# A nanobody against a YgiT-type zinc finger protein

The surface covered by this nanobody was a stretch of loops flanked by helices, mixing aromatic, aliphatic and acidic side chains. It belonged to a YgiT-type zinc finger domain-containing protein, of which the sequence here may be a single domain.

Target sequence: MSIFNLFKRSDIECPRCLGKGFVDWEDIVRLNRQLKWVPAPCAYCDAAGKVHEEMLSKVAVDCMYLTIDLPESVIEKIKEGDKETIEKGQQRELFIDQLIQYAAHHYLNKNMDAESIANLYLSTEEESALFSVTREELIQYIQGVIELKKSELN

Starting nanobody: QVQLVESGGGVVQTGDSLMLSCTVSGHIFSNQEPGWFRQTPRKQREFVAAIALRTGRKIYGNSVKGRFTVSRDNAKNMVYLRMNSLKPEDTAVYFCAVFPSSPNGLAGKGSFSYWGQGTQVTVSS

Folding the sequences together gives this model.
């Protein structure tokens, strides 16, 4: 058996992008990554549309912080299990999850709109500069949280 | 407000080279990710190439890697796709697109992708 035949038999359709090489809105919804991803070339398969089947045991298909906007060397470190790189990704994921919970809480339990939630967050959180977001970007993000929560209630 | 107009399509022979251009008009967004897609009548729209603006990394679909080159001229607000060693399988309508980056690590619902109307490329045997 030639080495080319081995590669051909070991490759599978990329389960993140379903072979397209690009993660679209349908993929984002399917993987429950609304609010966390935007449409972009697929980092899981490096836009090839195919992965070696061993990839499935190394990195979750829906790994939130494995995105194409990262430097290629960082992507490789995530795929190789580099602890420092993975810890940074997990901390970023935790922060985003906490922001979503904060927004959902104030919308659902305090009847606040996105602008009010953004203003409150910025007045009480000195670490808002950590992400260098504008007030308008934060309002839009919180509005996205609210719209997702509305769709879940219906 | 972003409008995209592709040019440079046409009929060529197998082995030829062709360069597509995309004029981006309206507001210029230096943080947007330009790219190219292609469509045949019987297949899903296929990703061809993009430039990740944060890093400048050029990303290619597997079927075109090594043969196609994506580039950008910010001063002219132009995006290019150079296609070398063309094959009949490259026959398609090619679309220029601009899609949002993930600014500051926050992903938002409602960011828009902008698409051109497409330009036909036909590769004869």

All structures and effects described here were computed predictions, not measurements. Numbering runs sequentially along each chain and follows no antibody scheme. Each variant was made from the incumbent, the best design up to that point.

## CDR2 and the acidic patch

The first variant changed R to Y at position 57 in CDR2 and S to E at position 102 in CDR3. R57 had formed salt bridges with the target's D46 and E72, while S102 grazed its V38. Once these changes were introduced, the nanobody became a far weaker binder in the prediction, with no reliable pose. Removing a positive charge and adding a negative one probably suited this acidic region poorly.

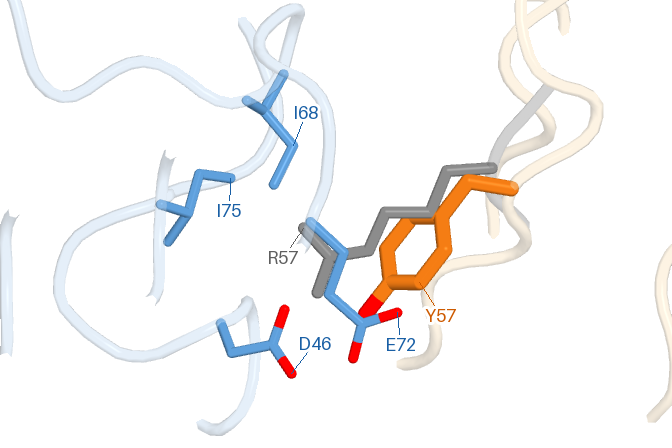
R to Y at binder position 57 near target D46 and E72, with the old side chain gray, the new one orange and target residues blue. Throughout, dashed lines are the polar contacts of just the one model drawn; the text counts only contacts that most of the models share.

Next came R to F at position 54, where arginine had paired with target D69, and R to K at position 57. This variant showed much poorer predicted binding and could not be placed with confidence. Lysine kept the charge at 57, so the cause may have been its shorter reach, the missing charge at 54, or both.

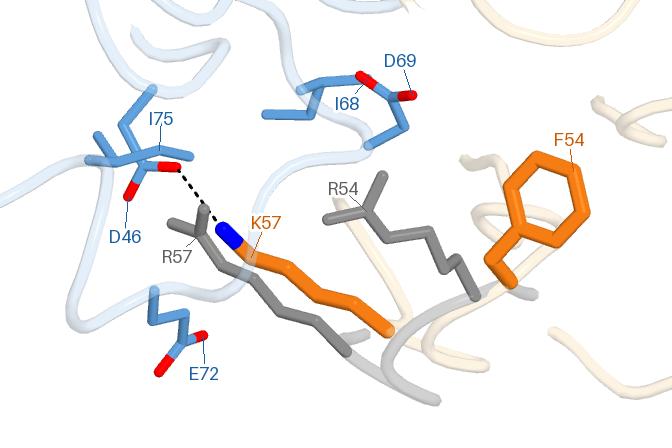
R to K at binder position 57 and R to F at 54, near target D46, D69 and E72.

## CDR3 and the central target loops

In CDR3, F to T at position 99 accompanied A to M at position 107. F99 had rested on target F22, and A107 on target K36 and W37. Given these changes, binding was expected to diminish. T99 made no lasting contact, M107 lay against target Q34 and L35, and binder L106 lost target V133. Both lost aromatic packing and displacement of the loop by methionine were plausible causes.

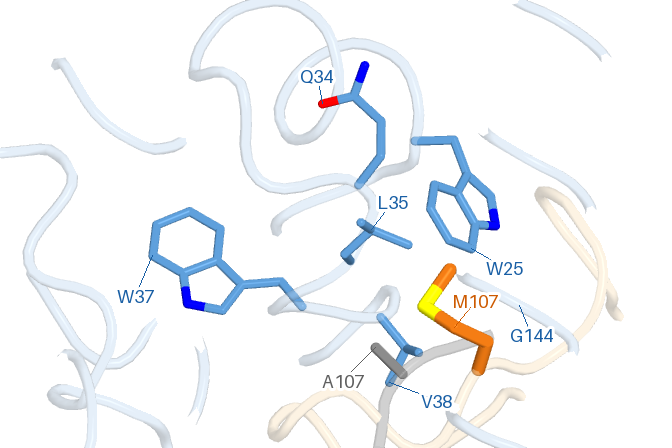
A to M at binder position 107 near target Q34, L35 and W37, with the old binder laid onto the new pose.

Another variant changed F to N at position 99, opposite target F22, and S to I at position 111, where serine had brushed target W25. The computed verdict was a large loss. No trustworthy pose emerged, but asparagine, like threonine, was probably too small and polar to replace a ring.

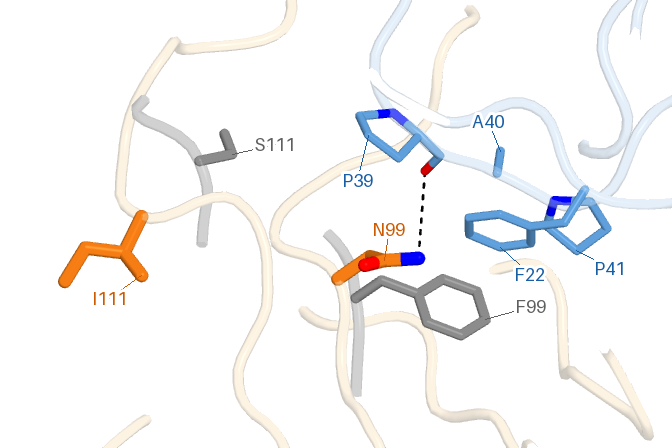
F to N at binder position 99 and S to I at 111, with target F22, P39 and P41.

The starting design then received S to L at position 102 and P to S at position 103, where the old residues had only skimmed target V38 and E137, respectively. Predicted affinity increased, and this variant became the incumbent. L102 packed against target V38, T67 and D69, while S103 formed a hydrogen bond with target E137. The larger nonpolar surface, the new hydroxyl, or both could have helped.

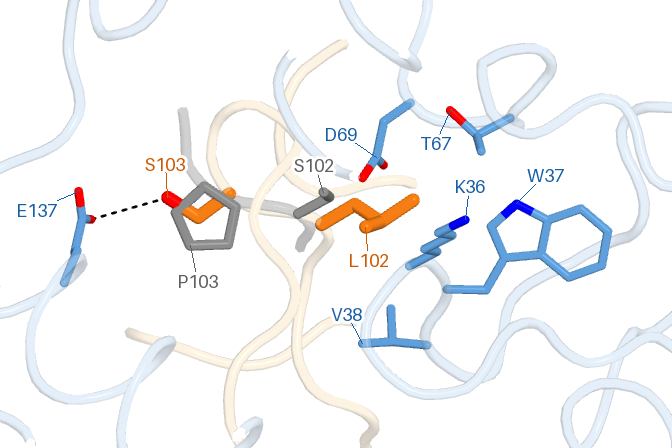
S to L at binder position 102 and P to S at 103, near target V38, T67, D69 and E137.

## The acidic patch and the C-terminal helix

In CDR2, T to V at position 55 was paired with R to G at position 57. T55 had lightly touched target D69, L70 and P71, beside the salt bridges of binder R57. With these changes, modelled binding came out far weaker than for the incumbent, and the pose was uncertain. Glycine offered the acids no side chain, which seemed the likelier cause.

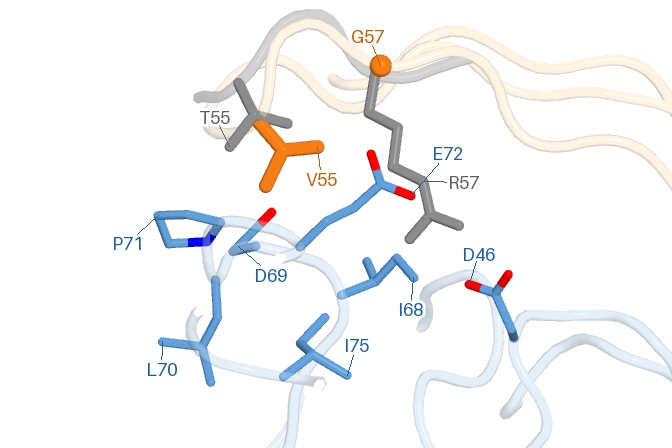
T to V at binder position 55 and R to G at 57, laid onto the earlier design's pose near target D46, P71 and E72.

The next changes were G to P at position 108 and K to Y at position 109, in CDR3. G108 had lacked a steady partner, whereas K109 had formed a salt bridge with target E147. Once both were made, the nanobody became a tighter predicted binder and the new incumbent. Y109 lay against target L35, G144, E147 and L148, and binder P100 gained contact with target V38. The ring probably exploited the room that glycine leaves on a helix surface. P108 had no steady contact but may have stiffened the loop.

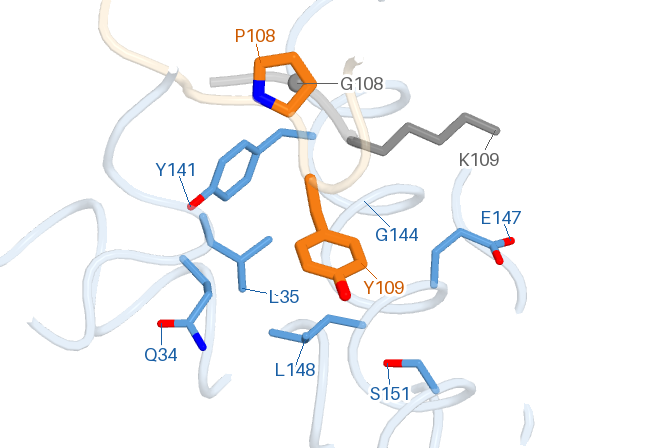
K to Y at binder position 109 and G to P at 108, near target L35, G144, E147 and L148.

## The rim and the middle of the site

T to S at position 55 and S to R at position 111 altered two light contacts, with target D69 to P71 and with target W25. The variant showed essentially unchanged predicted binding and was not kept. S55 grazed target D69 and R111 grazed target Q140, suggesting that both were too peripheral to matter much.

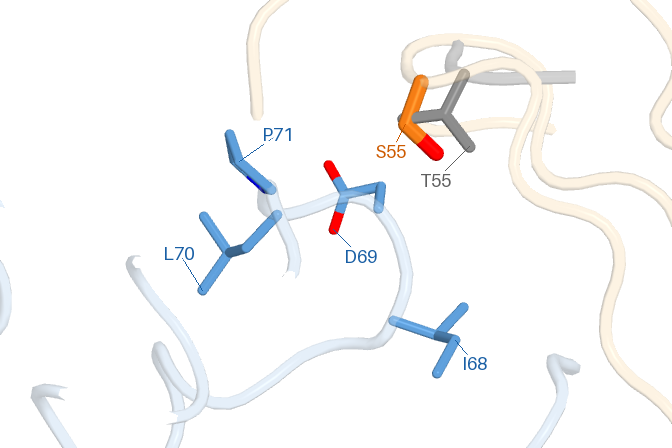
T to S at binder position 55, beside target D69, L70 and P71.

S to M at position 101 came with A to I at position 107. S101 had brushed target V38, and A107 had nestled against target L35, K36 and W37. Given this pair, the expectation was diminished binding. M101 found no stable partner, although I107 added target V38 to alanine's contacts and binder Y109 gained a backbone hydrogen bond with target Q140. These contacts did not explain the loss.

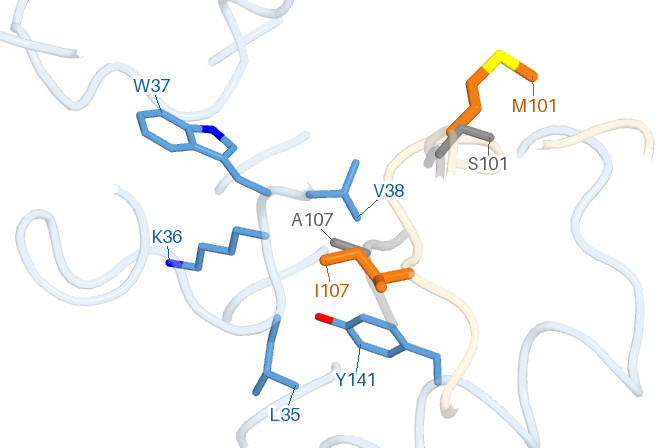
A to I at binder position 107 and S to M at 101, near target L35, K36, W37 and V38.

Then came L to A at position 102 and A to S at position 107. Leucine had covered target V38, T67 and D69, and alanine target L35 to W37. The predicted verdict was a loss. A102 scarcely reached target V38, while S107 stayed on target K36 and W37 and hydrogen-bonded to the K36 backbone. That bond apparently could not repay the lost nonpolar packing.

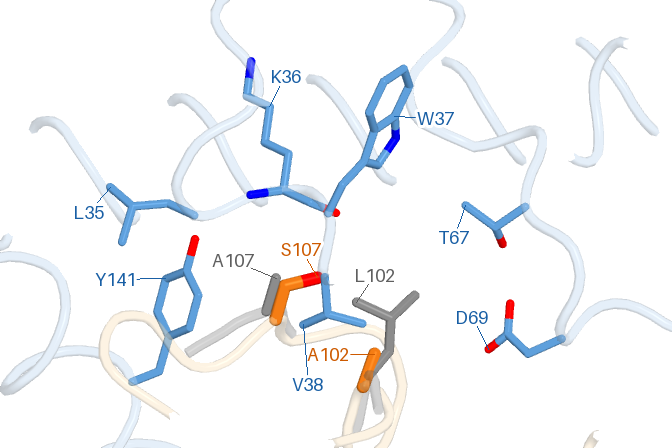
A to S at binder position 107 and L to A at 102, near target K36, W37, V38 and T67.

## The acidic patch and the aromatic contacts

R to D at position 57 and Y to R at position 109 replaced, respectively, the partner of target D46 and E72 and the ring between target L35 and the helix. Computed affinity decreased sharply, and no dependable pose remained. Aspartate was probably repelled by the target's acids, and losing the ring may have added to the cost.

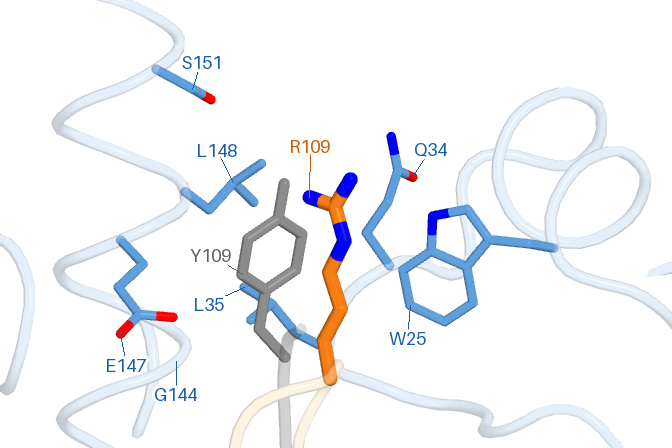
Y to R at binder position 109, near target L35, G144, E147 and L148.

R to F at position 57, again facing those acids, was combined with S to I at position 113, where serine had just reached target P39. With this pair, predicted binding came out far weaker than for the incumbent. F57 held no steady contact, and binder N104 lost its hydrogen bond to the target's S132 backbone. I113 packed against target F22 and P39, and binder F47 and F99 gained contacts, but the missing salt bridges seemingly outweighed these additions.

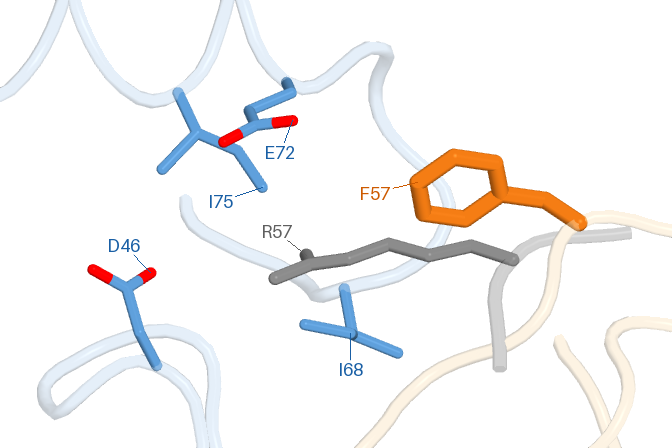
R to F at binder position 57, near target D46, I68, E72 and I75.

F to W at position 99 and S to V at position 113 changed the CDR3 residues that had leaned on target F22 and skimmed target P39. Once they were introduced, the nanobody was predicted to bind more tightly and became the incumbent. W99 spanned target F22, P39 and P41, and V113 met the first two. Binder Y109 gained target W25 and binder S111 gained target P39, though binder P100 left target V38. Together, the broader ring and the valine probably filled out a hydrophobic cluster.

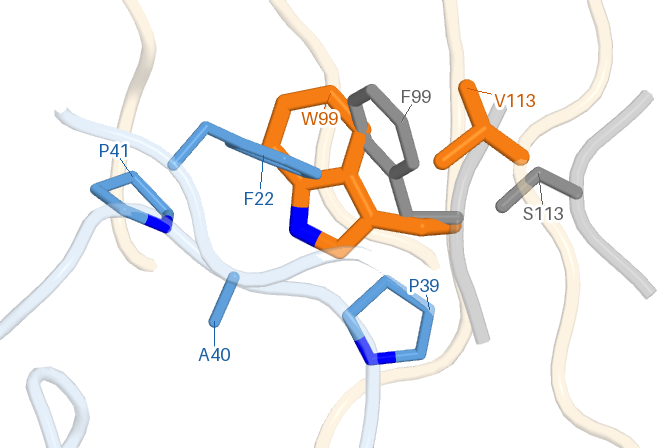
F to W at binder position 99 and S to V at 113, near target F22, P39 and P41.

## The flanks of the site

N to K at position 31 in CDR1 accompanied A to L at position 52 in CDR2. N31 had no regular partner, and A52 had grazed target I68. The variant showed about the same predicted binding, so the incumbent stayed. K31 remained unengaged, L52 packed against target I68, and binder R54 gained a hydrogen bond to the target's D69 backbone. Why these contacts brought no gain was unclear.

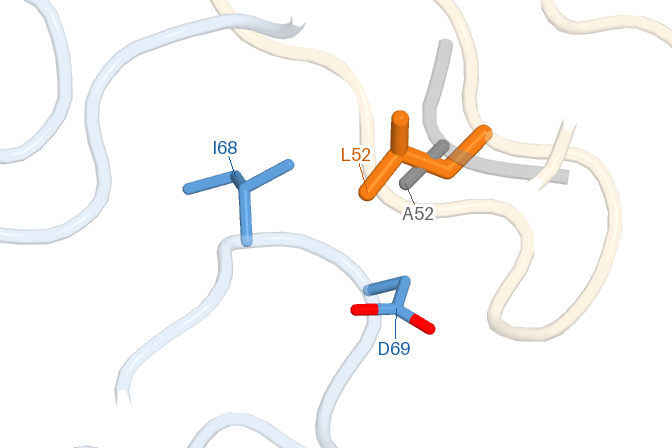
A to L at binder position 52, beside target I68 and D69.

S to N at position 101 was tried with Y to R at position 109. S101 had brushed target V38, while Y109 had touched target W25, Q34, L35, G144, E147 and L148. Predicted affinity decreased. N101 made only glancing contacts, and R109 lay along target Q143 and formed a salt bridge with E147. Elsewhere in CDR3, some packing was gained and some lost. As with the original lysine, a charge pair seemed worth less here than a well-seated ring.

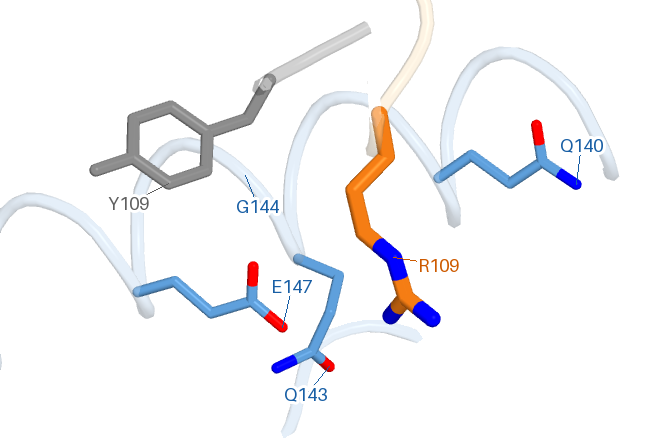
Y to R at binder position 109 near target Q143 and E147, with the old binder laid onto the new pose.

## The whole interface

The best design carried W99, L102, S103, P108, Y109 and V113. It was predicted to bind far better than the start, with a confidently modelled interface.

Final sequence: QVQLVESGGGVVQTGDSLMLSCTVSGHIFSNQEPGWFRQTPRKQREFVAAIALRTGRKIYGNSVKGRFTVSRDNAKNMVYLRMNSLKPEDTAVYFCAVWPSLSNGLAPYGSFVYWGQGTQVTVSS

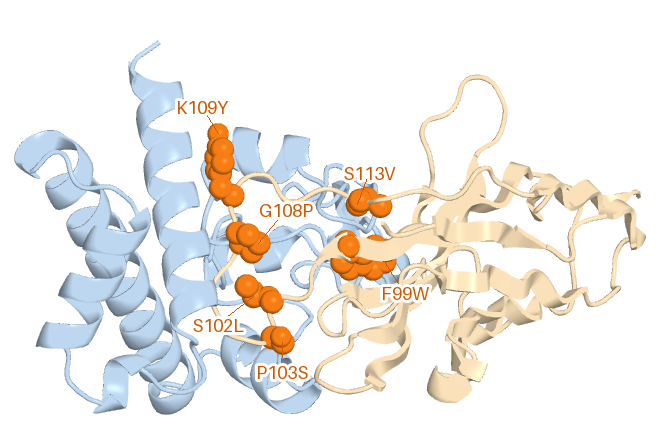
The final complex, with the target pale blue, the binder pale orange and side chains that differ from the start as orange spheres.

The predictions favored arginine at binder positions 54 and 57, facing target D69 and the D46 and E72 pair. They also favored a large aromatic at 99 with valine at 113 over target F22 and P39, leucine at 102 on target V38, and tyrosine at 109 between target L35 and the helix. Binder F37 and F47 on target F22, N104 on target E137, and L106 on target V133 and Y141 supported the interface but were never varied.

The predictions argued against replacing binder R57, placing small polar residues at 99, trading the ring at 109 for a charge, or putting larger or polar residues in place of alanine at 107. Because changes always came in pairs, each single-position preference remained an inference.